A binder for this site on the carrier domain of ArmB, the orsellinic acid synthase of Armillaria ostoyae, faces a mixed chemical problem. The largely helical surface sets greasy side chains, which favor burial, beside charged ones, which are costly to bury without a partner.

Target: VDVQNTVLNIVGDTCGIEISALDVNADLETYGVDSLMSIEILRKFEESFPQMQFDATIFSTCNNITELVREISSTV

Starting nanobody: QVQLVETGGGLVQAGGSLRLSCAASGNTSIISAMGWFRQAPGKQRELVAAILSDGYTYYADSVKGRFTISRDNTKGSVYLQMNSLKPEDTAVYYCAALYRRSPSDRKYYWGRGTQVTVSS

In silico complex, binder last:
Amino acid sequence: VDVQNTVLNIVGDTCGIEISALDVNADLETYGVDSLMSIEILRKFEESFPQMQFDATIFSTCNNITELVREISSTV
Amino acid sequence: QVQLVETGGGLVQAGGSLRLSCAASGNTSIISAMGWFRQAPGKQRELVAAILSDGYTYYADSVKGRFTISRDNTKGSVYLQMNSLKPEDTAVYYCAALYRRSPSDRKYYWGRGTQVTVSS
């Protein structure tokens, strides 16, 4: 499973942004992600990575796509 | 134009229960997510529970097993049943809703909050 592409697709689809326009180092709030929207993303992460147990605190420790990918990759 | 109105707060003894309600207005068919947040004095607002339009629910660890979120999609209402209340649950509780017409056409709305005070 390509973790980076999966995370990019989820964030892009949820935010309505083309993958090519995403800056993986920009803070997620730059795309309008707030606490409720992060739960929408969390649900999609759970569907895509069912072997992991996710908690919304991942969005407190990871501020951007690069950090999300790193965190998810370290567990998969 | 959209308003969220919280009710059900109040003073309760530790171990007691309260049920919060939040009524949302406008085109409730496009509400993709609703949730409850709380803010205690001197602390940051924190997510307590959320419910998505498909029924997916999320709870903060501090309230799991004690709080239950539910939603009436036909009325655009969300509820928070709070059981086994602790003094640490004392806070202003805010309802929030995410209205989504499309992935990029979305808007967040917040209620004014309702006070919950749990006495020892």

Structures and outcomes alike come from computation, not experiment. Numbering is sequential along each chain, and CDR1 to CDR3 are the nanobody's binding loops. Each mutant is built on and compared with the parent sequence, the best design so far. Substituted residues are the binder's; the partners they contact are the target's.

## Mutant 1

Q: Tyr58 in CDR2 touches target Ile39, Leu42 and Ala56 and hydrogen-bonds to Asp55. Arg106 in CDR3 touches Met37 and hydrogen-bonds to the Cys15 and Tyr31 backbone. Is Y58N with R106D predicted to be deleterious to binding?

A: Yes, severely. No reliable complex emerges. Both replacements are probably too short to reach the old partners.

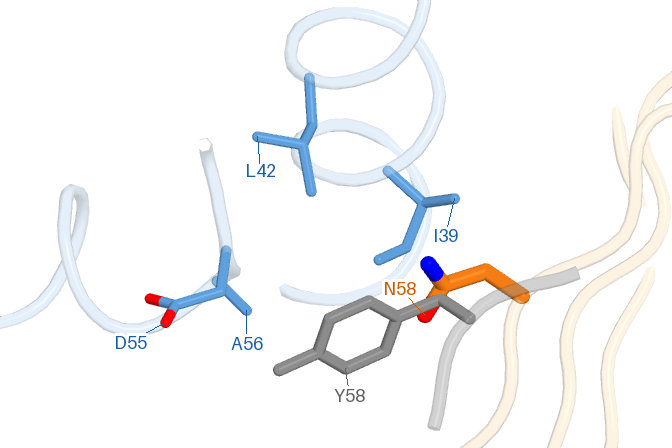
Y58N near target Ile39, Leu42, Asp55 and Ala56, with the old side chain gray, the new one orange and target residues blue. Each close-up shows one of several predicted models, with close polar atoms joined by dashes; some don't hold up in repeat predictions, and the text doesn't count them.

## Mutant 2

Q: Gly35 in CDR1 grazes target Leu36. Tyr56 in CDR2 lies against Ile39, Arg43 and Glu46, hydrogen-bonding to the last. Is G35A with Y56F predicted to improve on the parent sequence?

A: No, it is a step backward. Ala35 meets Leu36 and Phe56 keeps the ring contacts, but the hydrogen bond disappears and binder Phe37 leaves Ser35 and Leu36. Either loss could matter.

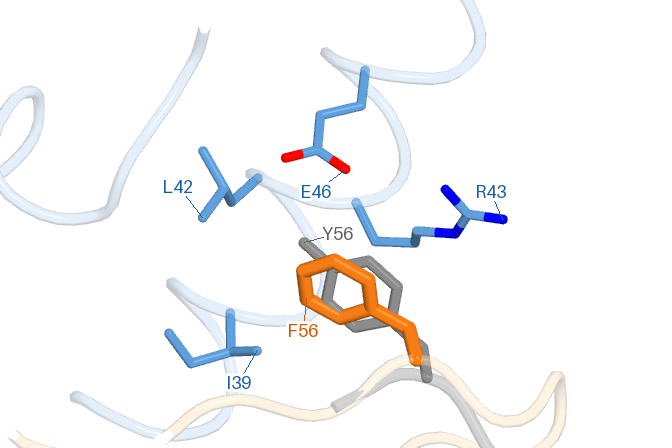
Y56F beside target Ile39, Leu42, Arg43 and Glu46.

## Mutant 3

Q: Asp54 in CDR2 brushes target Arg43. In CDR3, Leu98 touches Met37, while Arg100 pairs with Glu40 and hydrogen-bonds to the Thr14 backbone. Suppose D54E, L98I and R100S were present: would predicted binding be poorer?

A: No, about as good as before, and the parent sequence stays. Ser100 has no stable partner and Ile98 shifts to Leu36. Glu54 forms a salt bridge with Arg43, perhaps offsetting the lost one, though it also approaches the like-charged Glu47.

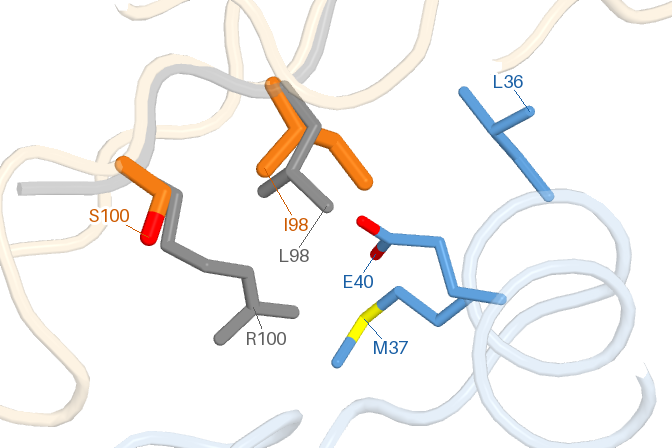
L98I and R100S near target Leu36, Met37 and Glu40, with the old binder laid onto the new pose.

## Mutant 4

Q: Tyr56 rests on the target helix around Arg43, Ala97 in CDR3 skims Leu36, and Arg106 bonds to the target backbone. How would you describe the predicted impact of Y56V, A97L and R106M?

A: Strongly negative, most likely. The complex cannot be modelled with confidence. Neither Val56 nor Met106 can make the old side-chain hydrogen bonds, and Leu97 may add crowding.

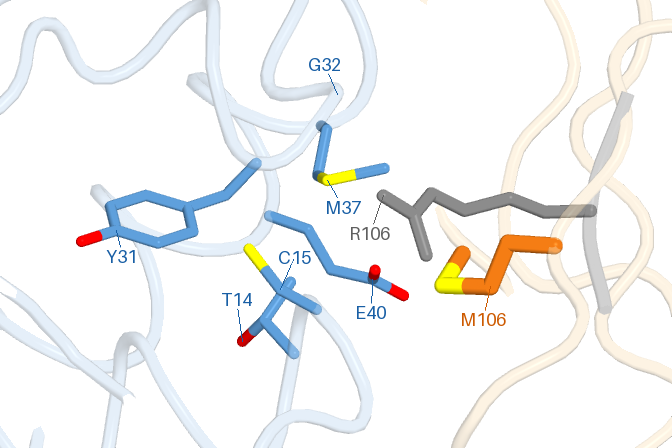
R106M near target Cys15, Tyr31 and Met37.

## Mutant 5

Q: Tyr56 hydrogen-bonds to target Glu46, and Arg106 to the Cys15 and Tyr31 backbone. Should I expect Y56M with R106M to leave binding intact, or change it?

A: Expect a change, much for the worse. No dependable pose is found, even with Ala97 untouched. Methionine offers greasy bulk but no hydrogen-bond donor, which may leave both patches unsatisfied.

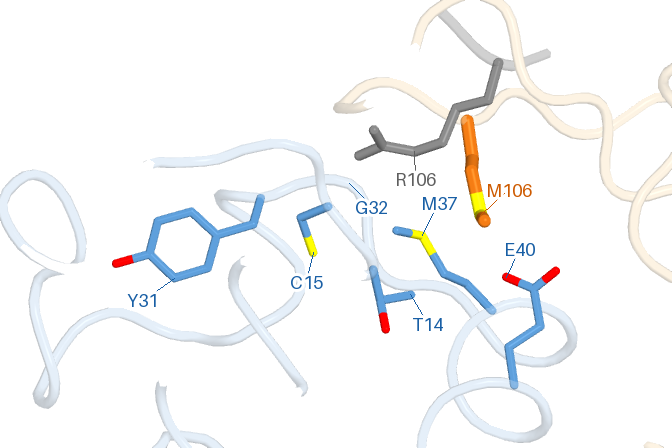
R106M near target Cys15, Tyr31 and Met37, with the mutant laid onto the earlier design's pose.

## Mutant 6

Q: Tyr56 and Tyr58 flank target Ile39, reaching Glu46 and Asp55 respectively. Is Y56P with Y58N predicted to harm binding?

A: Yes, badly. The binder finds no convincing placement. Removing both rings probably uncovers the hydrophobic patch, and proline may also distort CDR2.

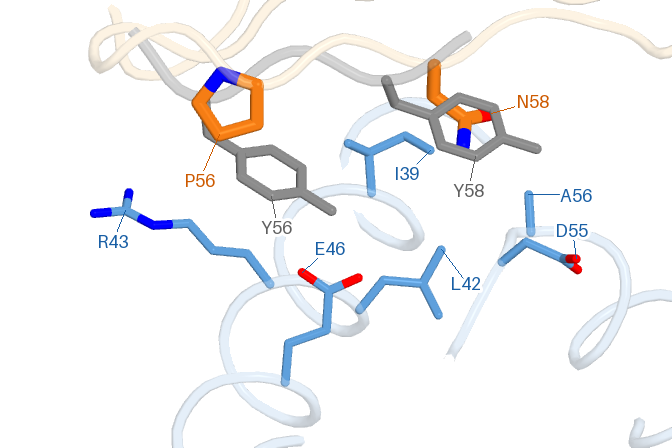
Y56P and Y58N near target Ile39, Leu42, Glu46 and Asp55.

## Mutant 7

Q: Leu52 in CDR2 contacts target Ile39, Glu40 and Arg43. Tyr108 in CDR3 covers Asp34 and Met37 and hydrogen-bonds to Asp34. Is L52M with Y108A predicted to be an improvement?

A: No, a setback. Met52 retains only Glu40, and Ala108 merely grazes Ser35. Reduced cover on Ile39 and the lost bond to Asp34 are both plausible causes.

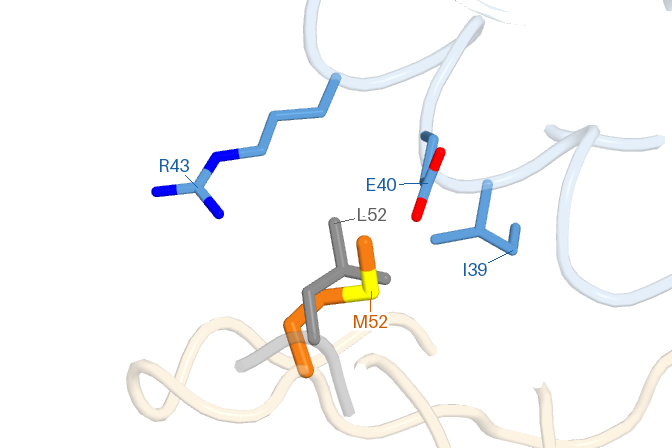
L52M beside target Ile39, Glu40 and Arg43.

## Mutant 8

Q: Ala50 in CDR2 sits against target Ile39, and Leu98 against Met37. With A50I and L98M, would the modelled binder be poorer?

A: Yes, far poorer, with no trustworthy complex. Alanine already reaches Ile39, so isoleucine may not fit, though Met98 could contribute.

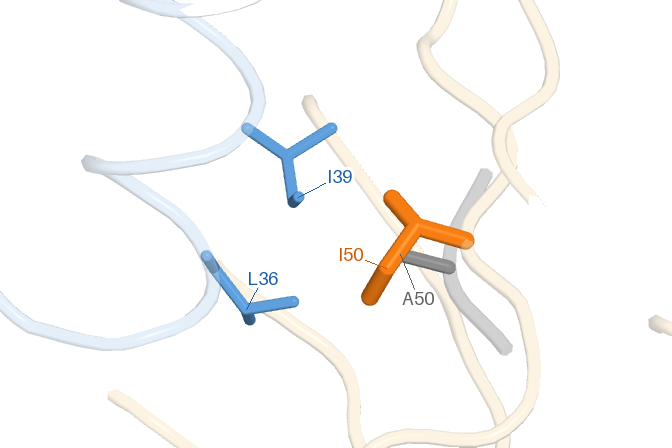
A50I beside target Leu36 and Ile39.

## Mutant 9

Q: Ser32 in CDR1 and Arg100 both engage target Glu40, while Ala50 touches Ile39. What is the predicted impact of S32N, A50Y and R100Y?

A: Very negative, most likely; the binding pose becomes uncertain. Mutant 3 tolerates losing Arg100, so added bulk, perhaps at position 50 again, seems a likelier cause than lost charge alone.

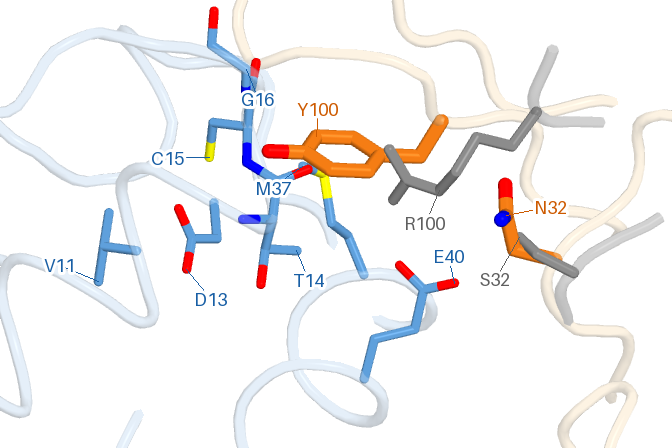
R100Y and S32N near target Thr14, Met37 and Glu40, with the mutant laid onto the earlier design's pose.

## Mutant 10

Q: Ala33 in CDR1 lightly contacts target Leu36 and Glu40, and Tyr56 bonds to Glu46. Should I expect A33L with Y56F to preserve binding, or change it?

A: Expect it to worsen greatly. No credible complex forms in the model. Mutant 2 keeps a pose with Phe56, which suggests that leucine is too large for position 33.

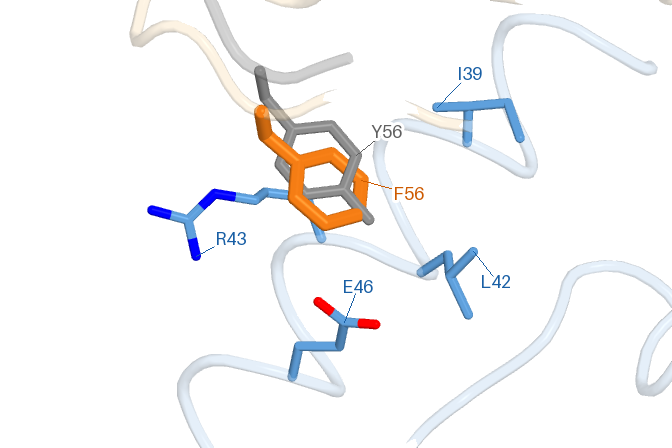
Y56F near target Ile39, Leu42, Arg43 and Glu46.

## Mutant 11

Q: Leu98, Arg106 and Tyr108 surround target Met37, with Arg106 also bonding to the target backbone and Tyr108 to Asp34. Are L98K, R106Y and Y108N together predicted to be deleterious?

A: No, they are advantageous, and all three enter the parent sequence. Lys98 forms a salt bridge with Asp34 while lying along Leu36, Met37 and Glu40. Tyr106 stays on Met37, and Asn108 keeps the hydrogen bond to Asp34. Lysine's greasy stem and charged tip seem suited to this mixed patch, although its contribution is not isolated.

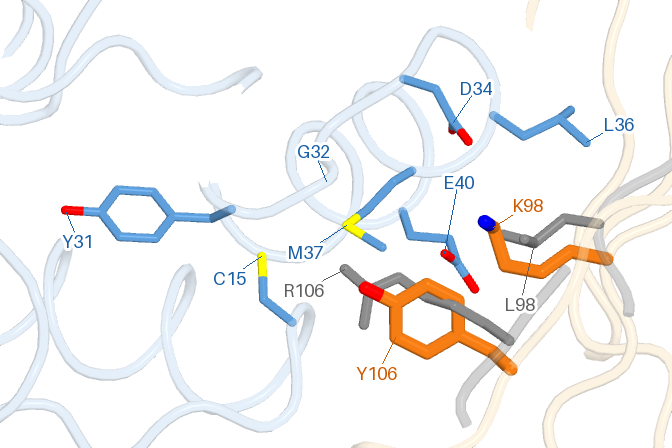
R106Y and L98K near target Asp34, Leu36, Met37 and Glu40.

## Mutant 12

Q: Ser32 hydrogen-bonds to target Glu40, Asp54 now pairs with Arg43 near Glu47, and Tyr56 spans Ile39 to Glu46. Are S32D, D54R and Y56S predicted to beat the parent sequence?

A: No, they are a long step backward, leaving no reliable pose. Asp32 would face Glu40 and Arg54 would face Arg43, so repulsion may compound the loss of the ring.

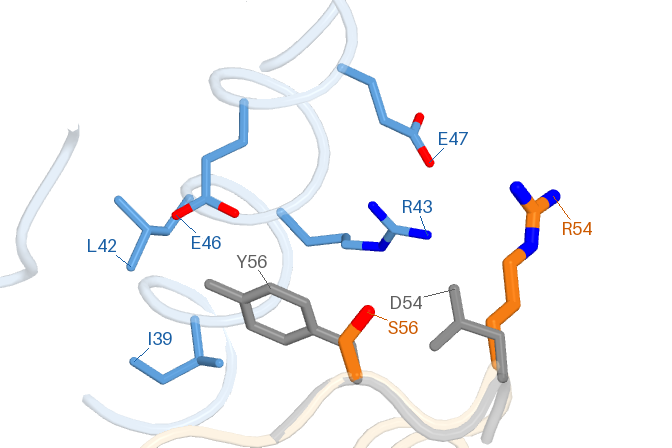
Y56S and D54R near target Ile39, Arg43, Glu46 and Glu47, with the mutant laid onto the earlier design's pose.

## Mutant 13

Q: In CDR1, Ile30 has no lasting target contact and Ala33 now rests on Glu40. Suppose I30L and A33V were present: would predicted binding suffer?

A: No, it would improve, and both substitutions are carried forward. Leu30 still lacks a steady partner, while Val33 touches Leu36 as well as Glu40. Valine plausibly fills a space too small for leucine, though an indirect effect of Leu30 remains possible.

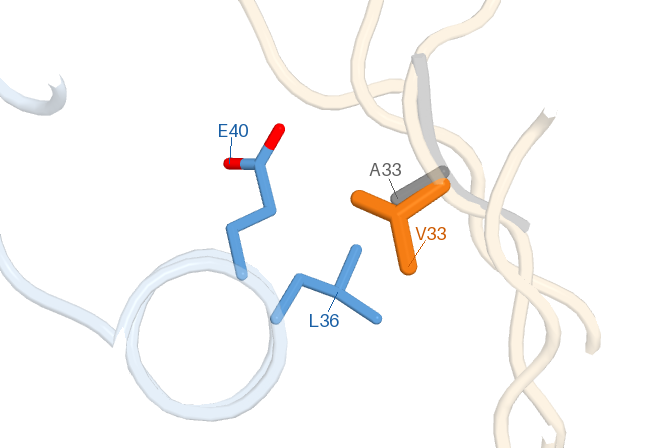
A33V beside target Leu36 and Glu40.

## Mutant 14

Q: Ser53 in CDR2 makes no persistent contact. Tyr106 now touches target Cys15 and Met37 and hydrogen-bonds to the Tyr31 backbone. How would you describe the predicted impact of S53R with Y106R?

A: Negative, most likely. Arg53 finds no stable partner. Arg106 keeps Cys15 and Met37 but not the hydrogen bond, and binder Arg100 loses Thr14 and Glu40. Extra positive charge may unsettle CDR3.

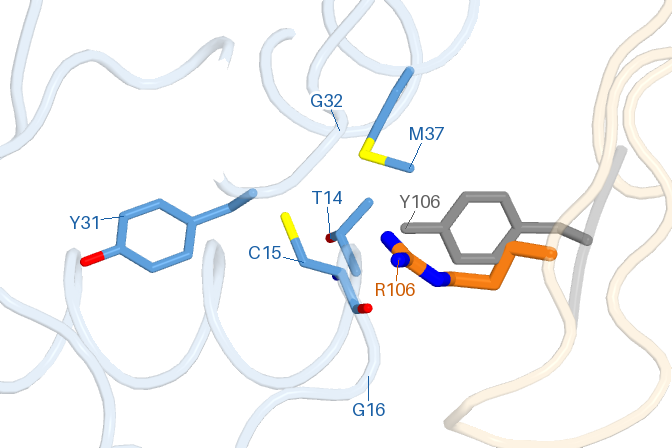
Y106R near target Cys15, Tyr31 and Met37.

## Mutant 15

Q: Ser32 bonds to target Glu40, Tyr56 to Glu46, and the backbone of Pro103 in CDR3 to that of Gly16. Should I expect S32L, Y56Q and P103F to leave binding intact?

A: No, expect a large change for the worse, with no well-defined complex. Leucine cannot replace the serine hydroxyl, glutamine lacks a ring, and losing proline may loosen the loop. Their shares cannot be separated.

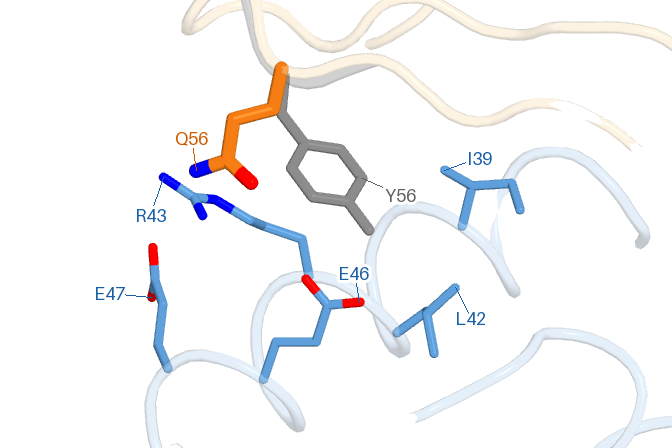
Y56Q near target Ile39, Arg43 and Glu46, with the mutant laid onto the earlier design's pose.

## Mutant 16

Q: Leu52 now contacts target Glu40 and Arg43, and Tyr58 covers Ile39 and Ala56. Is L52I with Y58L predicted to be deleterious?

A: Yes, deleterious. Ile52 trades Glu40 for Ile39, and Leu58 reaches only Leu42. Binder Tyr56 leaves Ile39 and Lys98 loses its salt bridge to Asp34, suggesting that the altered shapes shift the wider interface.

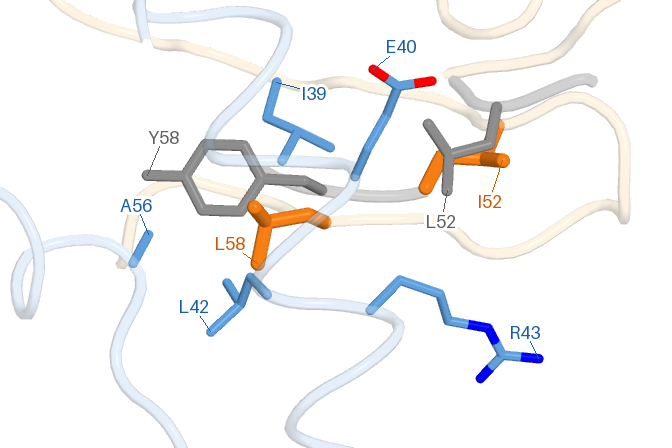
L52I and Y58L near target Ile39, Glu40, Leu42, Arg43 and Ala56.

## What the target wants

The best design is mutant 13, carrying I30L, A33V, L98K, R106Y and Y108N. It is predicted to bind better than the starting nanobody, and its modelled interface is moderately confident.

Final sequence: QVQLVETGGGLVQAGGSLRLSCAASGNTSLISVMGWFRQAPGKQRELVAAILSDGYTYYADSVKGRFTISRDNTKGSVYLQMNSLKPEDTAVYYCAAKYRRSPSDYKNYWGRGTQVTVSS

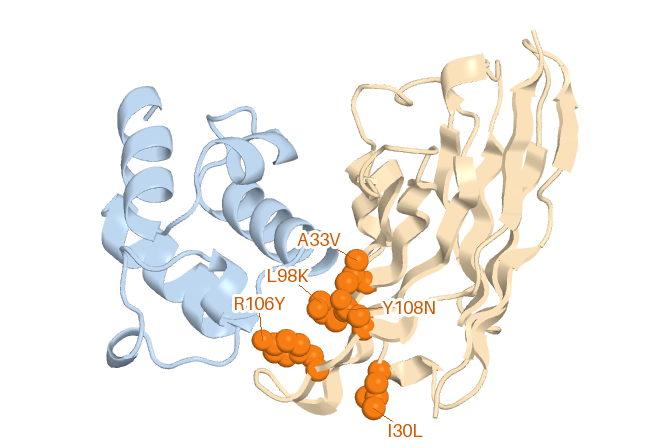
The whole final complex, with the target pale blue, the binder pale orange and side chains that differ from the start as orange spheres.

The predictions favor hydrophobic cover for target Leu36, Met37 and Ile39, edged with polar partners. Around Ile39, that means binder Tyr56, Tyr58, framework Leu47 and a small Ala50, with Leu52 alongside. Leu36 suits a modest Val33 beside framework Phe37, and Met37 suits Tyr106 and the stem of Lys98. Among the target's charges, Asp34 takes Lys98 and Asn108, Glu40 takes Ser32 and the apparently replaceable Arg100, Arg43 takes an acid at position 54, and Glu46 takes the Tyr56 hydroxyl.

Because substitutions always come in groups, the cautions are inferences. The predictions favor avoiding replacement of either CDR2 tyrosine, bulk at position 50, leucine-sized side chains at 33, short or purely greasy ones at 106, and like charges facing target Glu40 or Arg43.